The target is a lumazine-binding family protein from Lysobacter, and the sequence shown may be one domain of it. The binder is a minibinder of 92 residues. Each chain is numbered from its first residue.

Target sequence: MLASALVLLLPWCGAAAQAQAAPSPEANKLVPTASAEDYAAVRKVLDRYIEAGRQGKSELMRTAFLPQATIHGLAPDGSLSGGPIRSLFDYIDSAPAAKQLQAQIVSIEIVGSVAQVRVESDHWNGARYSDLFQLLKVGGEWKILSKIYHTH

Starting binder sequence: SLKSLFFESTDEINNIAGNSNRDLRMELVKELRTRLSKVFKKYRDDDDDDDDDDDDDDDDDRVTLRFKKDHLFNRLNNLERQIQEEEEEEEQ

Folding the sequences together gives this model.
């Protein structure tokens, strides 16, 4: 077997070093990547929000939100609607369970301790919503700080 | 009660949207809008009485009530638009 071919492959094994020395494709991919555990944890937080809507029970979603969290959208006249997250909790408890809710987490973006999630919902008691969530990892736990929404 | 109002109004919007008598849907939307407008006008007028000793402690309740009202009327507006668009397409 060619021991000299092993020497000829040292530049190619140095191509592994070249991939290490040159900016590697792996280095270029590190910017958007969080751990699989972070994505799973963020998804679970949004699943609690979705399930609370499906069951009509805000108690199922309350731990998904920071106490300081907010919800906002536009009122029919284009003015700002919403405020403290308890407005969402009260709305959930005042409305029927959305048993037909079809919700899709369509994107999760994580950068360090911050995340952004888009959820598209249909059949939320007959309504269609687009929601954008911003989350923080506080004390090792992902929690929602902000929800903004569009009513279709 | 107000809690039962939001529950029942949400159901009523859904029933209008799925009504098999499609010619009645716009009339039902307008009737519901009128009824809800009257109810929410009553709560707004009562809330501005200054004979209560309550100071600003009720601001959070006002925000929550407005939030629910805004959701109901957004839903009504969107349903009305959808019905009108469907009717215009059927006339083509």
């Amino acid at each position: 077997m060619l021991a000299s071919a092993l020497v000829l492959l040292l530049p190619w094994c140095g191509a592994a070093a070249q991939a290490q020395a040159a900016p590697s494709p792996e280095a270029n991919k590190l910017v958007p990547t969080a751990s699989a555990e972070d994505y799973a944890a963020v998804r679970k937080v949004l699943d609690r929000y979705i399930e609370a809507g499906r069951q009509g029970k805000s108690e199922l979603m309350r731990t998904a939100f920071l106490p300081q969290a907010t919800i906002h959208g536009l009122a029919p006249d284009g003015s700002l609607s919403g405020g403290p997250i308890r407005s969402l909790f009260d709305y959930i408890d005042s409305a029927p369970a959305a048993k037909q809710l079809q919700a899709q987490i369509v994107s999760i973006e994580i950068v360090g301790s911050v995340a952004q999630v888009r959820v598209e919902s249909d059949h939320w008691n007959g309504a269609r919503y687009s929601d954008l969530f911003q989350l923080l990892k506080v004390g090792g736990e992902w929690k929602i700080l902000s929800k903004i929404y569009h009513t279709h | 009660s107000l809690k039962s109002l939001f529950f029942e109004s949400t159901d009523e919007i859904n029933n209008i949207a799925g009504n098999s008598n499609r010619d009645l849907r716009m009339e039902l939307v307008k009737e519901l809008r009128t009824r809800l407008s009257k109810v929410f006008k009553k709560y707004r007028d009562d809330d501005d009485d200054d004979d209560d000793d309550d100071d600003d402690d009720d601001d959070d309740d006002r925000v929550t009530l407005r939030f629910k009202k805004d959701h109901l009327f957004n839903r009504l507006n969107n349903l009305e638009r959808q019905i009108q668009e469907e009717e215009e397409e059927e006339e083509q």

The site on the target combines three kinds of surface. A helix supplies Arg86, Ser87, Leu88, Asp90, Tyr91, Asp93 and Ser94, a mixture of charged, polar and greasy side chains. Neighbouring strands add Ile71, Ala75, Ser79, Leu80, Ser81, Trp124, Ala127, Tyr129 and Thr151. Loops fill the edges with Pro76, Gly82, Gly83, Pro84, Ala95, Pro96, Asn125, Gly126 and His152. The binder met this surface with its first and third helices. Structures and outcomes alike were computed here; nothing was measured at the bench.

Each design below was compared with the running best, which at first was the starting binder.

**Design 1: D11V, D60Q and R66S**

Three swaps were made together. On the binder's first helix, Asp11 had only grazed target Pro96. On its third helix, Asp60 formed a salt bridge with target Arg86, and Arg66 hydrogen-bonded to target Ser79.

The design was predicted to bind about as well as the running best, which stayed unchanged. Val11 still only grazed Pro96, Gln60 rested on Pro84 instead of pairing with Arg86, and Ser66 had no steady partner. Ser and Gln are both polar, which may be why losing two charged side chains cost so little in the prediction.

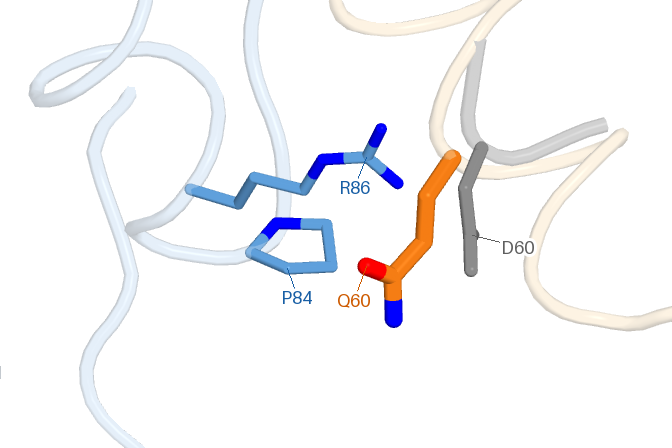
D60Q beside target Pro84 and Arg86, with the old side chain in gray, the new one in orange and the target's residues in blue. The close-ups each come from a single predicted structure, whose polar contacts are dashed; the text goes by what most predictions agree on, which may be fewer bonds.

**Design 2: T10F, R66L and D70K**

The swaps again spanned both helices. Binder Thr10 touched target Pro96 and Asn125, Arg66 hydrogen-bonded to Ser79, and Asp70 hydrogen-bonded to Ser81 while lying against Ala75 and Pro76.

By the score this design was far inferior, and the running best was kept. The model did not settle on a trustworthy arrangement, so the new contacts cannot be read. Leu66 could not replace Arg66's polar contact, and Lys70 reversed a charge; either may have contributed, but the three swaps were not separated.

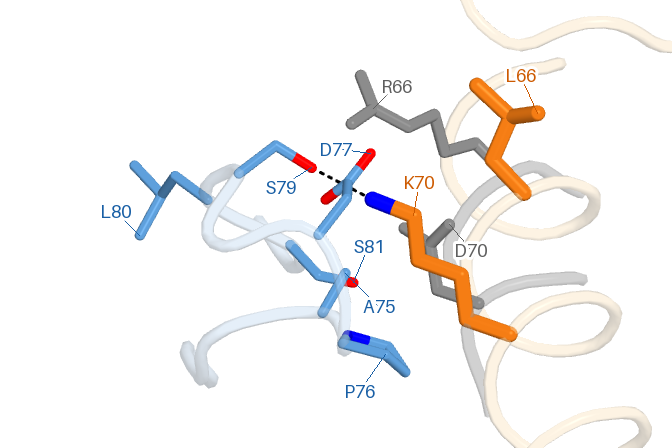
D70K and R66L near target Ala75, Pro76, Asp77, Ser79, Leu80 and Ser81.

**Design 3: F67Y**

Binder Phe67, on the third helix, sat in the middle of the interface, against target Ile71, Gly82, Ser87, Tyr91 and Tyr149. The swap kept the aromatic ring and added a hydroxyl.

The design scored level with the running best, so Phe67 remained. Tyr67 touched the same five target residues, and the similar size and shape of the two rings probably explains the small effect.

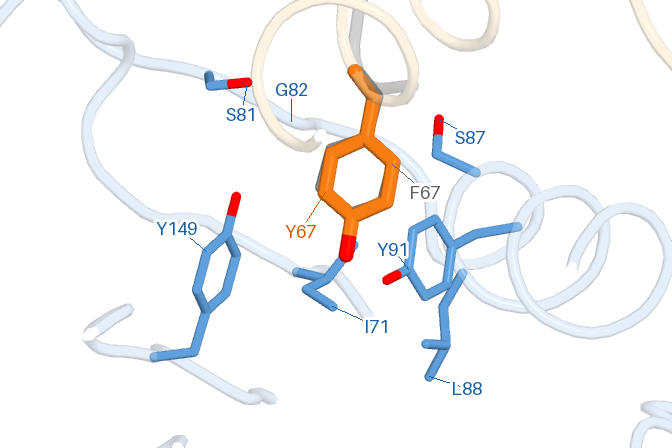
F67Y among target Ile71, Ser81, Gly82, Ser87, Leu88, Tyr91 and Tyr149.

**Design 4: F7S, H71Y and N77Q**

Binder Phe7 lay on target Ala95 and Pro96 and shared a backbone hydrogen bond with Ser94. His71 packed among Tyr91, Tyr129 and Tyr149, while binder Asn77 only brushed Pro76.

Predicted affinity was essentially unchanged, and none of the swaps was carried forward. Ser7 kept only Pro96, Tyr71 held the same three tyrosines, and Gln77 gained a hydrogen bond to the backbone of Pro76. The smaller contact at position 7 may have been offset by the gain at 77, though the combined test cannot show this.

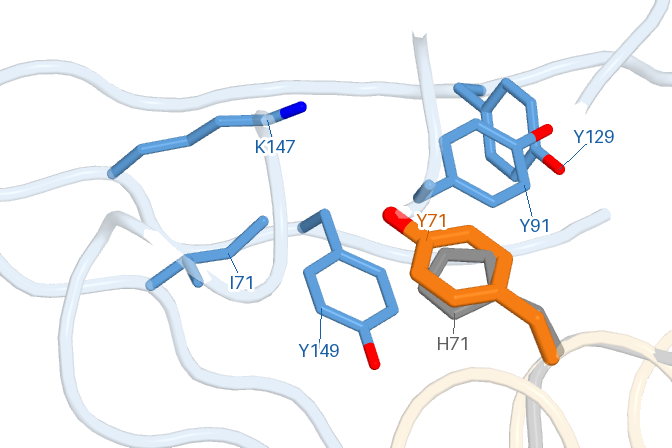
H71Y near target Ile71, Tyr91, Tyr129, Lys147 and Tyr149.

**Design 5: F67M**

This swap returned to binder Phe67 and its contacts with target Ile71, Gly82, Ser87, Tyr91 and Tyr149. It replaced the rigid ring with a flexible, still hydrophobic chain.

The design was predicted to bind better and became the running best. Met67 lay against Ser87, Leu88 and Tyr91, a shorter list than before. Elsewhere, binder Phe6 gained Pro96, while Thr10 and Asn14 lost contacts. Contact lists alone therefore do not explain the gain.

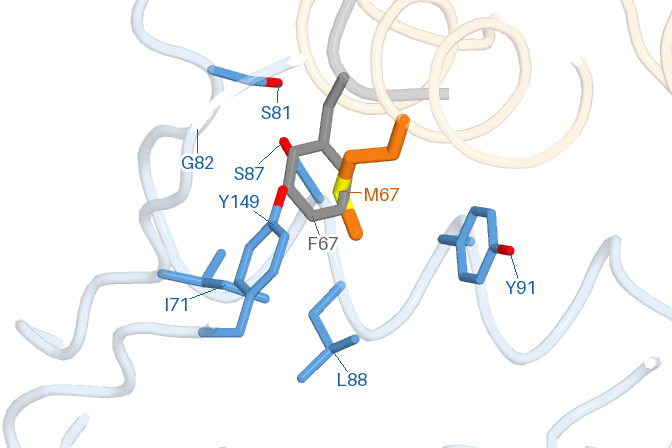
F67M among target Ile71, Ser81, Gly82, Ser87, Leu88, Tyr91 and Tyr149.

**Design 6: D60N and T64V**

Both swaps were on the third helix, facing the target's helix. In the running best, binder Asp60 merely grazed Ser94. Thr64 hydrogen-bonded to the backbone of Ser87 and touched Asp90 and Tyr91.

The pair scored above the running best and replaced it. Asn60 now hydrogen-bonded to Ser87 and Asp90 and lay against Arg86, while Val64 rested on Ser87 and Asp90. Binder Asp57 also took up a salt bridge with Arg86. Asn's neutral, polar amide plausibly suits a spot beside an acidic residue, but the two swaps cannot be credited separately.

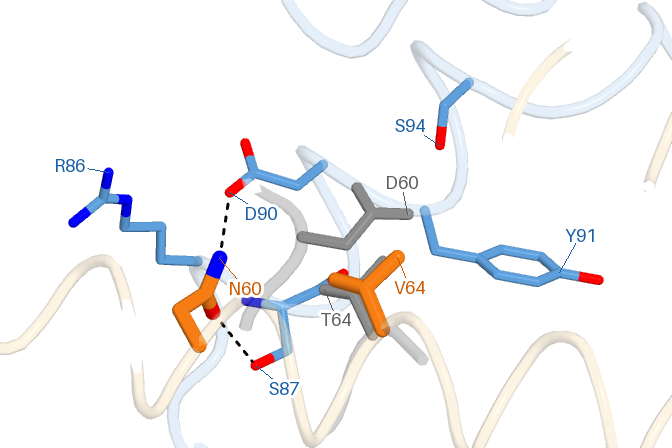
T64V and D60N facing target Arg86, Ser87, Asp90, Tyr91 and Ser94.

**Design 7: D57Y, R66W and K68Y**

Three charged residues of the third helix were replaced by aromatics. Asp57 had paired with target Arg86, Arg66 with Asp77 and Ser79, and Lys68 had hydrogen-bonded to Ser94 while touching Tyr91.

The combination was expected to reduce affinity sharply, and the running best stood. Tyr57 found no steady partner. Trp66 spread over Gly73, Leu74, Ala75, Ser81 and Tyr149, and Tyr68 kept its bond to Ser94. The loss of two salt bridges is a likely contributor, despite Trp66's broader contact.

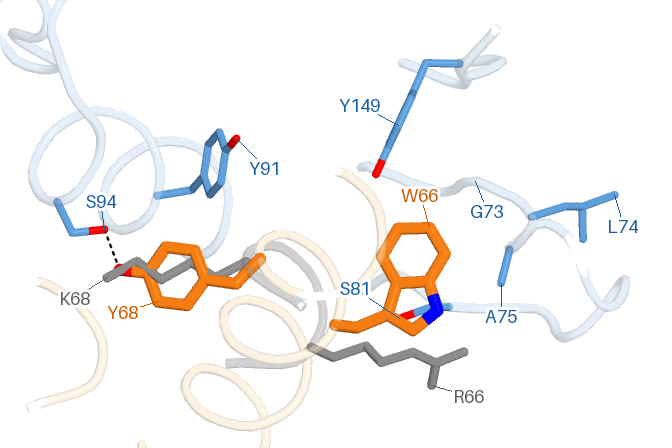
R66W and K68Y near target Gly73, Leu74, Ala75, Ser81, Tyr91, Ser94 and Tyr149.

**Design 8: F6H**

Binder Phe6, on the first helix, leaned on target Tyr91, Ala95 and Pro96. The swap put a smaller, more polar ring there.

The score barely distinguished this design from the running best, which was retained. His6 touched only Ala95, and binder Met67 picked up Leu88. Since His is still a ring, it may have kept enough of Phe's character to be tolerated.

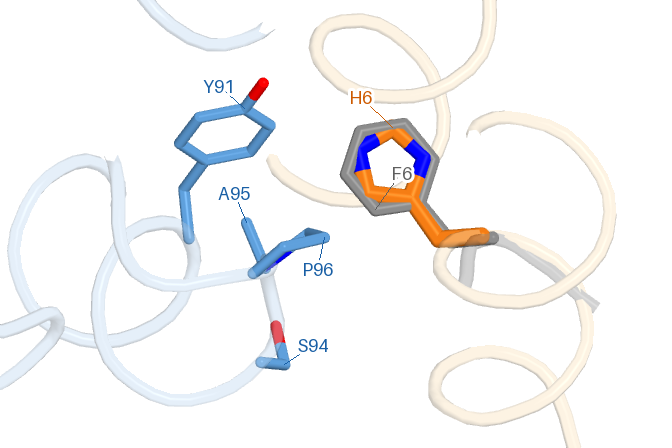
F6H near target Tyr91, Ser94, Ala95 and Pro96.

**Design 9: F7E and M67F**

Binder Phe7 touched target Ala95 and Pro96, and Met67 touched Ser87 and Tyr91. One swap introduced an acidic side chain at the edge; the other restored the original aromatic at the centre.

Predicted binding was again about equal, and neither swap was carried forward. Glu7 kept Pro96, while Phe67 regained a wide set of neighbours: Ile71, Ser81, Gly82, Ser87 and Tyr91. Opposing effects could have cancelled, but the contacts do not settle the matter.

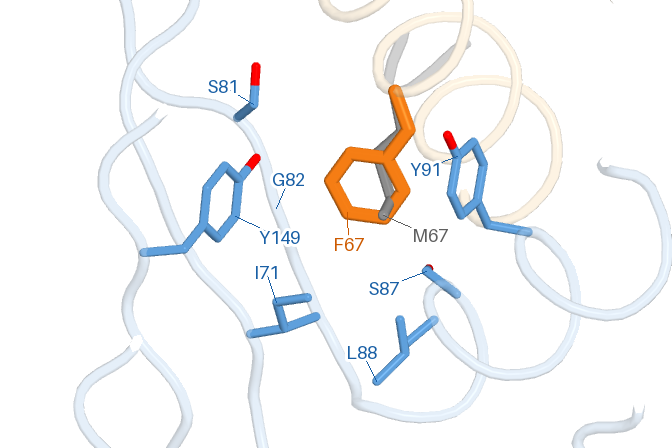
M67F among target Ile71, Ser81, Gly82, Ser87, Leu88, Tyr91 and Tyr149.

**Design 10: R66Y**

Here binder Arg66 was changed alone. It had formed a salt bridge with target Asp77 and a hydrogen bond with Ser79.

The design was predicted to bind far worse, and Arg66 stayed. Tyr66 hydrogen-bonded to the backbone of Leu74 and Ala75 and lay on Ala75 and Ser81, yet binder Asp70 lost its bond to Ser81. A bulky, uncharged ring probably made a poor substitute for a charged side chain at this polar spot.

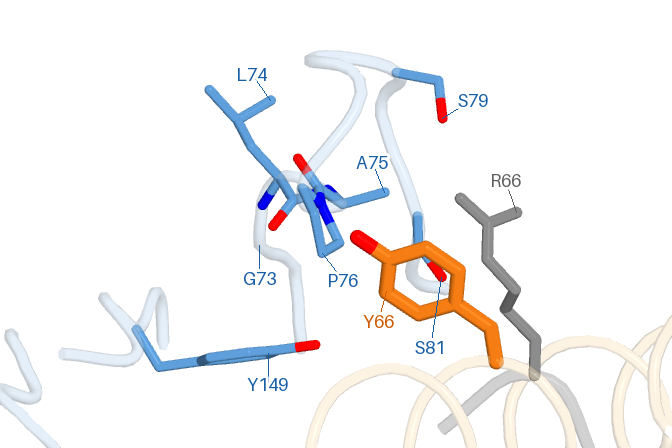
R66Y near target Gly73, Leu74, Ala75, Pro76, Ser79, Ser81 and Tyr149.

**Design 11: F7A, V64T and M67F**

Binder Phe7 rested on target Ala95 and Pro96, Val64 on Ser87 and Asp90, and Met67 on Ser87 and Tyr91. The swaps at 64 and 67 restored the starting residues.

This design scored below the running best, which held its place. Ala7 kept only Pro96, Thr64 gained a hydrogen bond to Ser87, and Phe67 again reached Ile71, Gly82 and Tyr149. However, binder Asp57 lost its salt bridge with Arg86, and Phe6 lost Pro96. Those losses may outweigh the gains, with no single swap identified as the cause.

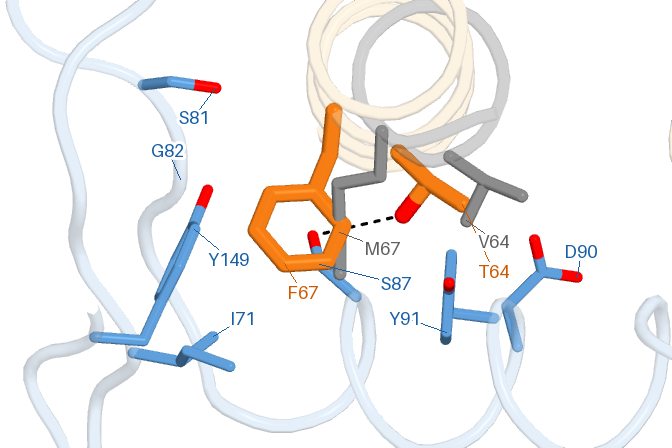
M67F and V64T near target Ile71, Ser81, Gly82, Ser87, Asp90, Tyr91 and Tyr149.

**Design 12: K3F and F6N**

Both swaps were on the first helix. Binder Lys3 lay against target Ser94, and Phe6 covered Tyr91, Ala95 and Pro96.

The design was predicted to bind worse, leaving the running best in place. Phe3 still touched Ser94, but Asn6 only skimmed Ser94, Ala95 and Pro96. A small polar side chain probably covers this partly greasy patch poorly, although K3F may also have contributed.

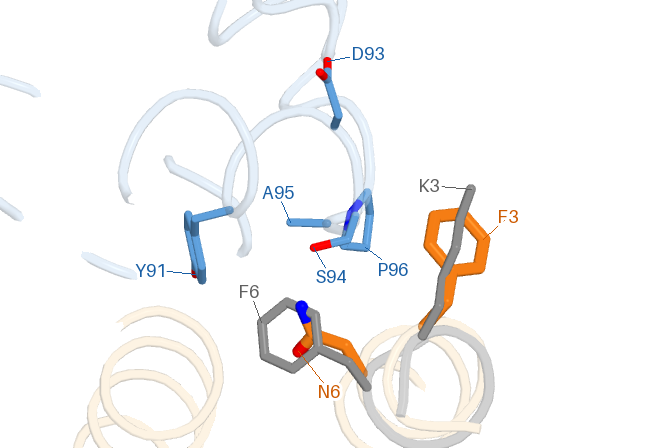
F6N and K3F near target Tyr91, Asp93, Ser94, Ala95 and Pro96.

**Design 13: N19Q and K68M**

Binder Asn19, in a loop, had no steady target contact. Lys68 hydrogen-bonded to target Ser94 and touched Tyr91.

The score showed no real change, and the running best was kept. Gln19 remained without a partner, and Met68 only skimmed Tyr91 and Ser94. Met is similar in length to Lys but uncharged, so the charge at 68 may matter little to the prediction.

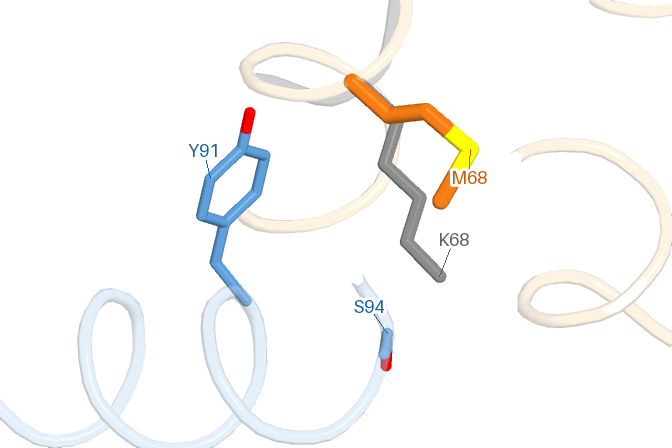
K68M beside target Tyr91 and Ser94.

**Design 14: F6M, V63I and R66K**

Binder Phe6 touched target Tyr91, Ala95 and Pro96, Val63 sat on Gly82 and Ser87, and Arg66 paired with Asp77 and Ser79. All three swaps preserved the general character of the side chain.

Together they were superior by the score and formed the new running best. Met6 kept Tyr91, Ile63 kept both neighbours, and Lys66 hydrogen-bonded to Ser79 and Ser81 while giving up Asp77. Retaining a positive charge at 66 may have helped, but the gain belongs to the set.

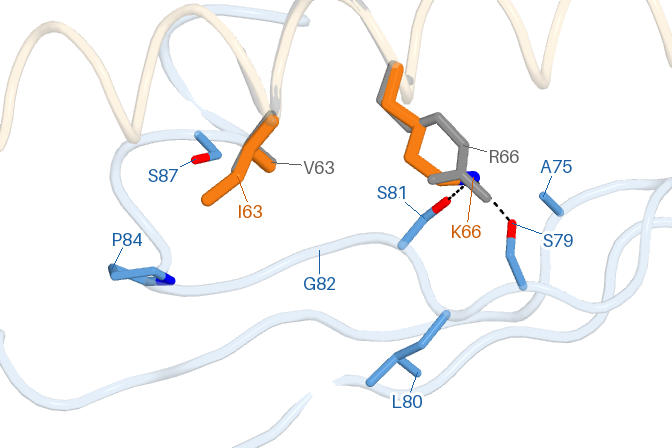
R66K and V63I near target Ala75, Ser79, Leu80, Ser81, Gly82, Pro84 and Ser87.

**Design 15: K3Y, K66M and N74L**

Binder Lys3 lay on target Ser94, Lys66 hydrogen-bonded to Ser79 and Ser81, and Asn74 touched Thr151 while hydrogen-bonding to the backbone of His152.

The design was predicted to bind far worse, so the running best was unchanged. Tyr3 and Met66 had no steady partners, and Leu74 kept only Thr151. Losing polar partners at 66 and 74 is a reasonable explanation, though the shares remain unknown.

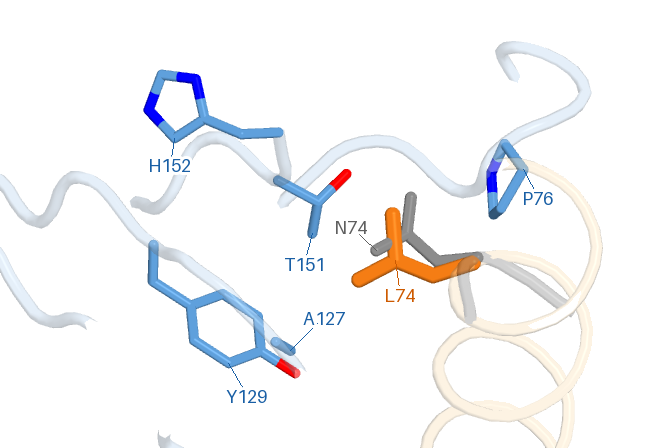
N74L near target Pro76, Ala127, Tyr129, Thr151 and His152.

**The overall best**

The best design was the one carrying F6M, D60N, V63I, T64V, R66K and F67M. It was predicted to bind far better than the starting binder, with a confident modelled interface.

Final binder sequence: SLKSLMFESTDEINNIAGNSNRDLRMELVKELRTRLSKVFKKYRDDDDDDDDDDDDDDDNDRIVLKMKKDHLFNRLNNLERQIQEEEEEEEQ

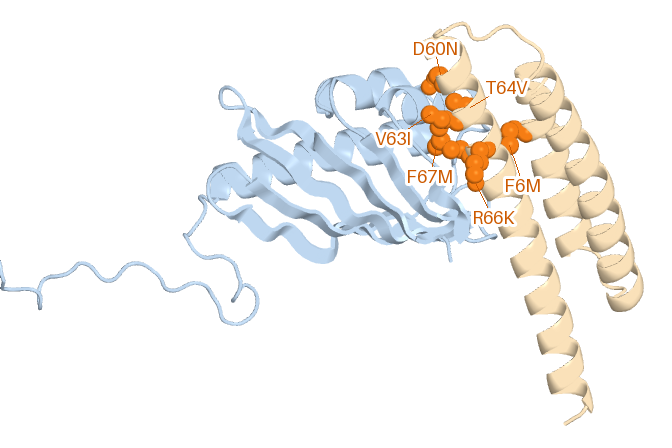
The whole final complex, with the target in pale blue, the binder in pale orange and the side chains that differ from the start shown as orange spheres.

**What this target wants from a binder**

The predictions favor a third helix that carries most of the interface. Position 66 gives the clearest lesson: a basic side chain suits target Ser79 and its surroundings. Tyr alone was strongly unfavorable there, and Trp, Leu and Met each appeared in much weaker combinations. Ser was tolerated in one combination, so charge is not strictly required.

At 67, a hydrophobic side chain fits beside Ser87 and Tyr91. Met surpassed Phe when tested alone, but later returns to Phe came with other swaps and gave mixed results. Asn60 with Val64 is a favored pair facing Arg86, Ser87 and Asp90. Ile63 belongs to another successful set, so its own value is unproven.

Keeping Asp57 near Arg86, Asp70 near Ser81 and Asn74 near His152 is prudent, since replacing each coincided with a large predicted loss, though never in isolation. On the first helix, position 6 favors Met or Phe and tolerates His, while Asn looks doubtful. Position 7 is more permissive, and Lys68 can apparently give up its polar contact. Above all, the predictions advise against trading the polar partners of position 66 for greasy or aromatic bulk, even when the new side chain touches more of the target.